# Side-chain replacements in a nanobody against a Bacillaceae SWIM zinc finger protein

Target, a SWIM zinc finger family protein from Bacillaceae (possibly a single domain of it): MRDFSELMIEMEIHVNETIMKRGLTYYRENRIMDADIFPTHVHGIVNGKGDDYDTIVYLDQFENSICTCPFNGYCKHIAALVFYVQDHNEFMVEETNSFPAEIRGFSKDDLVQMIQTLGERNSFIRQAVLDYIRKEKP

Starting nanobody (VHH): QVQLQESGGGLVQAGGSLRLSCAASGSIDDFYITGWYRQAPGKQRELVAVITKQGTFYADSVKGRFTISRDNAKNTVYLQMDSLRPEDTAVYYCNARSNDDSDDGYWGQGTQVTVSS

The site combined a strand surface, carrying target H41, H43, Y53, D54 and I56, with loops around target K49 to D52 and I66 to G73. The binder's CDR2 covered the hydrophobic pair I56 and I66, its framework residues Y37 and L47 met target D54, and its CDR3 reached target Y53 and the preceding loop. Residues are numbered sequentially along each chain, not by an antibody scheme.

All structures were computed, and every verdict on binding came from a predicted score for the interface, not from a measurement. Each design was made from the best one so far, called the template.

## 1. I to V at position 33

The first replacement shortened I33, a CDR1 residue with no consistent contact with the target. Predicted binding was essentially unchanged, and the starting design remained the template.

V33 lay against target T68, binder Y32 reached target N72, and binder R97 gained a hydrogen bond to the T68 backbone. Meanwhile, framework Y37 and L47 lost their contacts with target D54 and H43, respectively. The gains and losses may have cancelled.

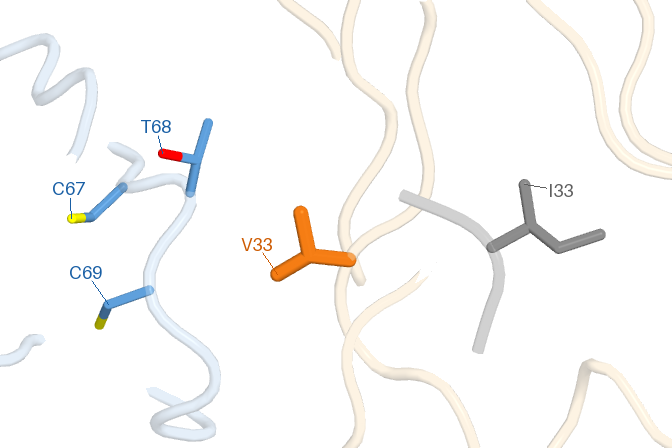
I to V at position 33, with the old binder laid onto the new pose, the old side chain in gray, the new one in orange and target C67, T68 and C69 in blue. Throughout, dashed lines are the polar contacts of just the one model drawn; the text counts only contacts that most of the models share.

## 2. K to N at position 53

K53 in CDR2 only grazed target N72. With asparagine in its place, the design was level with the template by the score and was not carried forward.

N53 made the same marginal contact, which suggested that the length and positive charge of lysine mattered little in this setting.

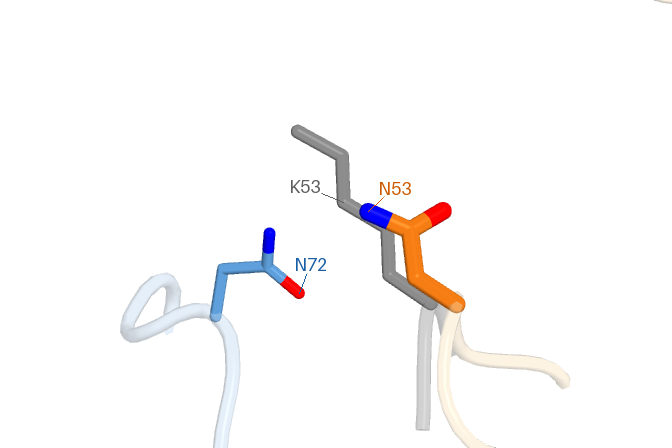
K to N at position 53, beside target N72.

## 3. Y to N at position 32

In the template, Y32 of CDR1 had no stable partner on the target. Exchanging its ring for a small amide greatly reduced predicted binding, so tyrosine stayed.

The variant could not be placed reliably on the target. Lost contacts did not explain this, although the ring may have supported the shape of the binder's own loops.

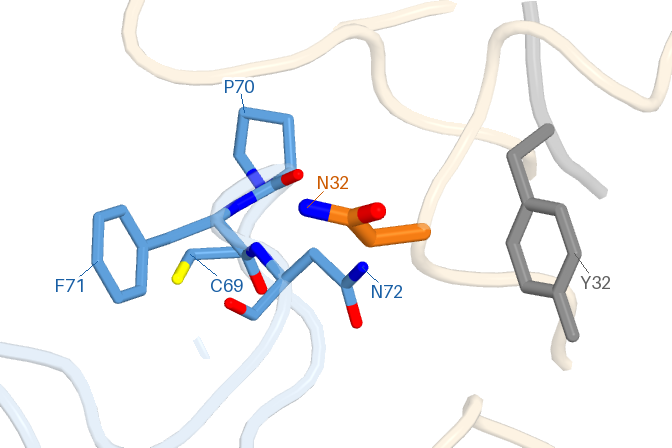
Y to N at position 32, with the variant laid onto the earlier pose near target C69, P70, F71 and N72.

## 4. T to N at position 52, G to N at position 55 and N to S at position 99

T52 in CDR2 brushed target I66 and C67, nearby G55 brushed I66, and N99 in CDR3 just reached target P70. The triple replacement was superior by the score and became the template.

N55 formed hydrogen bonds to the backbone of target E63, N64 and S65 and rested against N64 and I66. N52 also settled against I66, while S99 remained peripheral and binder Q54 drew back from target G73. An amide can both donate and accept hydrogen bonds, which suits exposed backbone. N55 was therefore a plausible source of the gain, but none of the three replacements was tested alone.

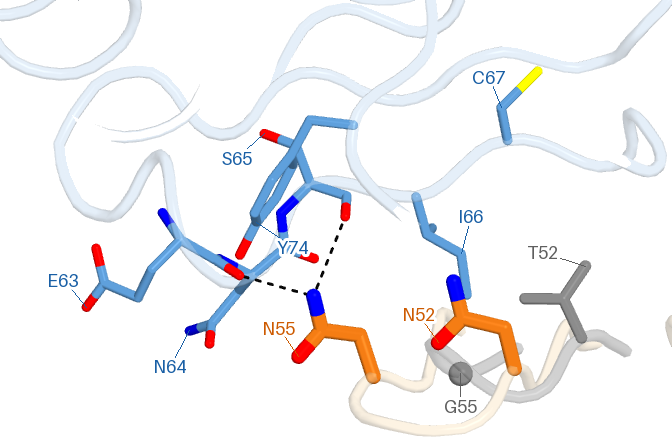
G to N at position 55 and T to N at position 52, with target E63 to C67 and Y74.

## 5. N to L at position 52

N52, which leaned on target I66, was exchanged for leucine. The result was far inferior by the score, and N52 was retained.

No dependable model of the complex emerged. Leucine might seem a natural partner for isoleucine, but it is bulkier than threonine or asparagine and cannot form side-chain hydrogen bonds. The position may have needed a compact polar residue to maintain the CDR2 turn.

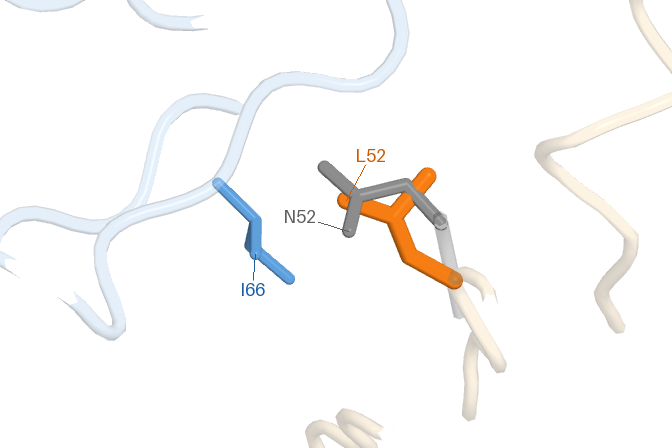
N to L at position 52, next to target I66.

## 6. T to F at position 56, F to I at position 57 and R to Y at position 97

In CDR2, T56 lightly touched target Y58 and I66, and F57 lay against target H41 and I56. R97 in CDR3 contacted target Y53 and P70. Together, the replacements sharply reduced predicted binding, and none was kept.

The binder's placement became uncertain, so no new contacts could be assigned. Two interface side chains had changed at once, and this design alone could not apportion the loss among its three replacements.

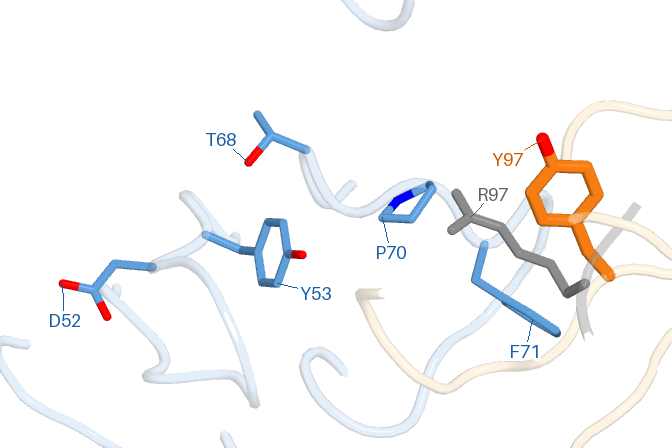
R to Y at position 97, with target D52, Y53, T68, P70 and F71.

## 7. F to I at position 57

This design changed only F57, removing the ring that covered target H41 and I56. By the score it was much inferior to the template, which stayed in place.

Again the prediction settled on no trustworthy pose. Isoleucine is hydrophobic, but it is shorter and branches near the backbone, so it probably could not reproduce the broad, flat contact of phenylalanine with the strands.

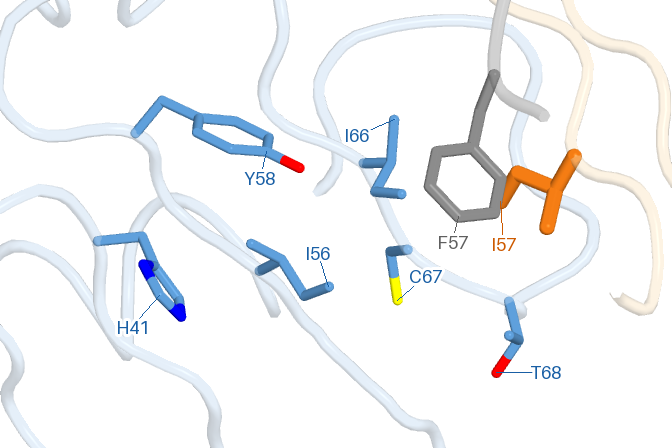
F to I at position 57, among target H41, I56, Y58 and I66.

## 8. R to Y at position 97

Here tyrosine alone replaced R97, the CDR3 partner of target Y53 and P70. Predicted binding was again greatly reduced, and arginine was kept.

The variant lacked a reliable bound position. A flexible, positive arginine likely suited the nearby acidic loop, with target D51 and D52, better than a rigid neutral ring. Either this replacement or the one at position 57 was thus sufficient for a large loss like that in design 6, while the effect of F56 remained unknown.

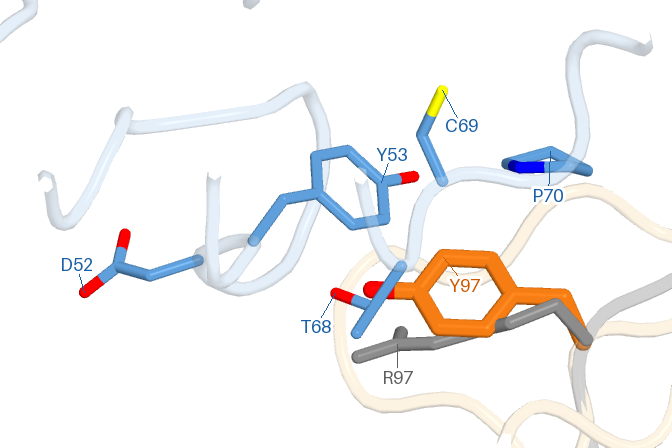
R to Y at position 97, with the variant laid onto the earlier pose near target D52, Y53, T68, C69 and P70.

## 9. N to D at position 52, T to I at position 56 and D to H at position 103

N52 rested on target I66, and T56 skimmed target Y58 and I66. D103 in CDR3 lay against target K49 and Y53, with hydrogen bonds to the backbone of the first and the side chain of the second. The combination proved inferior by the score and was dropped.

D52 and I56 of the binder kept their predecessors' contacts, but H103 found no lasting partner. The pose shifted: binder R97 gained a hydrogen bond to the target T68 backbone, while framework packing against target D54 and H43 was partly lost. Removing the carboxylate at 103, a good hydrogen-bond acceptor, was a likely cause, though it was not isolated.

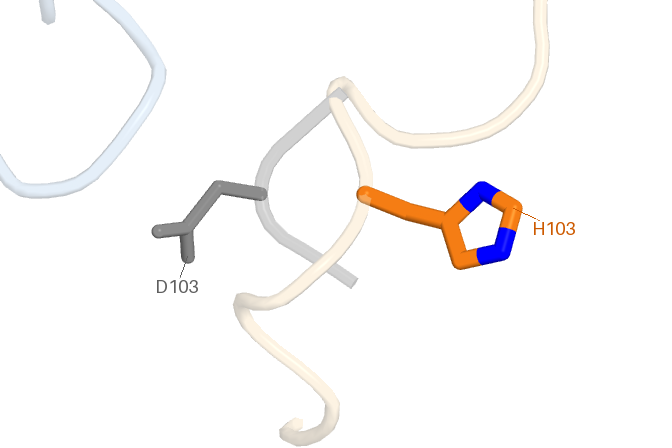
D to H at position 103, with the old binder laid onto the new pose and no target residue close enough to be drawn.

## 10. N to W at position 55, D to S at position 103 and D to Q at position 104

N55 bonded to the target backbone from E63 to S65, D103 bonded to target K49 and Y53, and D104 only approached target D51. Replacing all three left predicted binding severely reduced, and the template stood.

No convincing arrangement of the two chains was found. Disturbing hydrogen bonds in both CDR2 and CDR3 could account for this, as could the bulk of tryptophan, but the effects could not be separated.

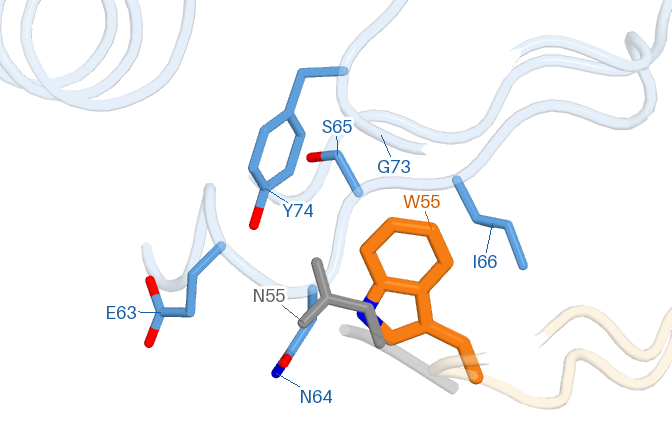
N to W at position 55, with target E63 to I66, G73 and Y74.

## 11. N to V at position 55

Valine alone replaced N55, which touched target N64 and I66 in addition to its backbone bonds. This design was far inferior by the score, so N55 stayed.

Its pose was too uncertain to interpret. Valine cannot make the amide's hydrogen bonds, yet the original glycine had lacked them too and still gave a defined complex. Backbone shape may therefore have mattered as well, since glycine and asparagine readily adopt turn conformations that strain valine.

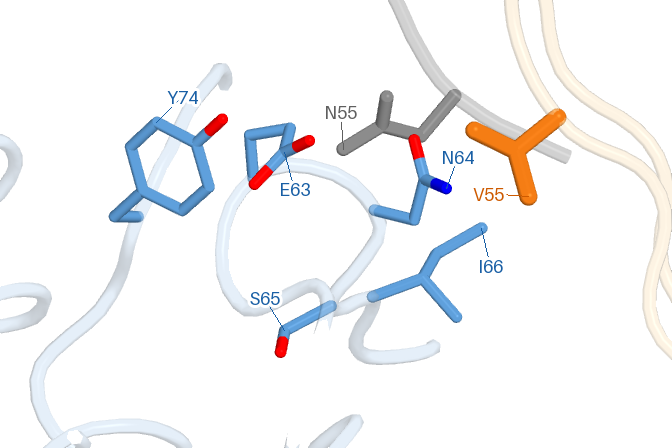
N to V at position 55, facing target E63 to I66 and Y74.

## 12. K to N at position 53

The replacement from design 2 was repeated on the current template, where K53 now pressed against target N72. Predicted binding was improved, and this design became the template.

N53 made only glancing contact with N72, while a backbone-to-backbone hydrogen bond appeared between binder D103 and target D51. The local contacts did not explain the gain. Asparagine may have suited the loop better once N52 and N55 were present; in any case, the effect depended on the surrounding sequence.

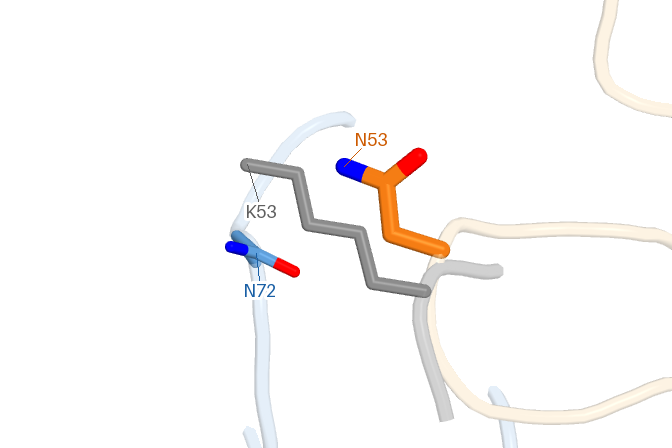
K to N at position 53, shown with target N72.

## 13. V to M at position 50

V50, at the start of CDR2, sat against target I66 and T68. The methionine variant was superior by the score and was adopted as the template.

M50 kept both contacts and extended to target D54, I56 and C67, although the backbone bond between binder D103 and target D51 disappeared. The longer, flexible side chain probably filled space between strand and loop that valine had left open.

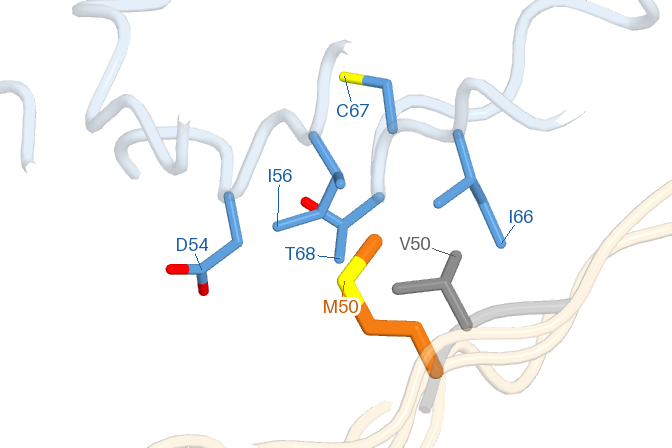
V to M at position 50, amid target D54, I56, I66, C67 and T68.

## 14. F to M at position 57

Methionine next replaced F57, still lying on target H41 and I56. A large reduction in predicted binding followed, and the template was retained.

M57 touched target I56 and I66 but not H41. The pose moved, and binder D103 lost both its hydrogen bond and its packing with target Y53. Together with design 7, this suggested that the aromatic ring helped orient the whole binder in a way that hydrophobicity alone could not.

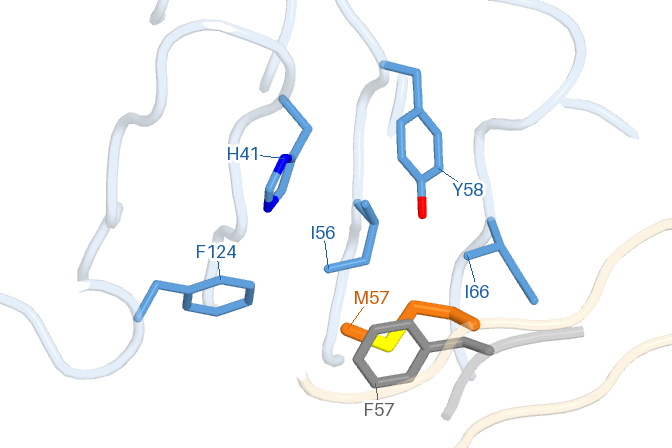
F to M at position 57, with target H41, I56, Y58, I66 and F124.

## 15. T to L at position 34, I to P at position 51 and Q to R at position 54

T34 in CDR1 contacted target T68. In CDR2, I51 scarcely met target I66, and Q54 skirted target G73 and Y74. The design was greatly inferior by the score and was set aside.

The complex could not be modelled with confidence. Proline may have disrupted the strand leading into CDR2, or leucine may have crowded T68, but no replacement could be singled out.

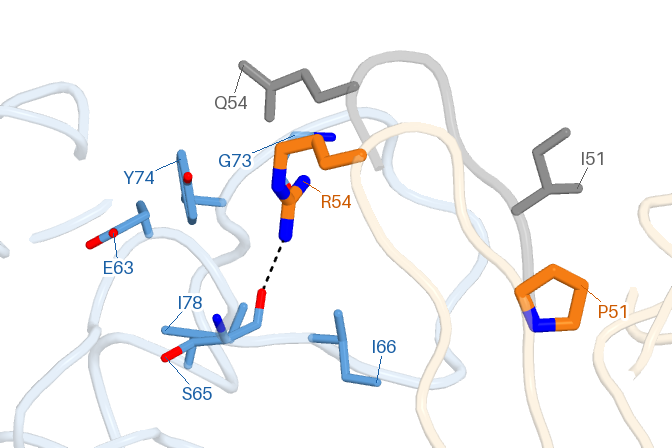
Q to R at position 54 and I to P at position 51, with target E63, S65, I66, G73, Y74 and I78.

## The final design and the target's preferences

Design 13 was the best overall, carrying M50, N52, N53, N55 and S99. Its predicted binding was greatly improved over the start, and its modelled interface was moderately confident.

Final sequence: QVQLQESGGGLVQAGGSLRLSCAASGSIDDFYITGWYRQAPGKQRELVAMINNQNTFYADSVKGRFTISRDNAKNTVYLQMDSLRPEDTAVYYCNARSSDDSDDGYWGQGTQVTVSS

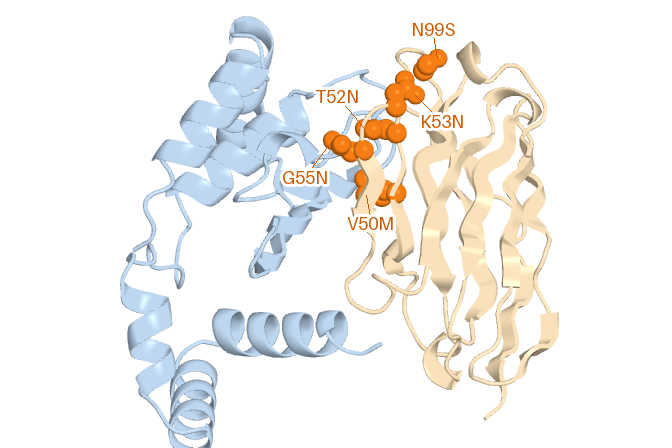
The whole final complex, with the target in pale blue, the binder in pale orange and the side chains that differ from the start as orange spheres.

The predictions favored a hydrophobic center over target I56 and I66, supplied by a long, flexible methionine at binder position 50 and an aromatic ring at 57 that also reached target H41. Around it they favored compact polar residues in CDR2: asparagine at 55 to bond with the target backbone from E63 to S65, at 52 beside target I66 and, in that setting, at 53.

In CDR3, the preferred designs kept arginine at 97 by the target's acidic loop and aspartate at 103 to bond with target Y53, although the latter was changed only in combinations. Binder T34 on target T68, and the unvaried framework residues Y37 and L47 around target D54, completed the interface.

The predictions argued against leucine at 52, valine at 55, isoleucine or methionine at 57 and tyrosine at 97. They also disfavored asparagine at 32, where the original tyrosine mattered despite having no consistent contact with the target.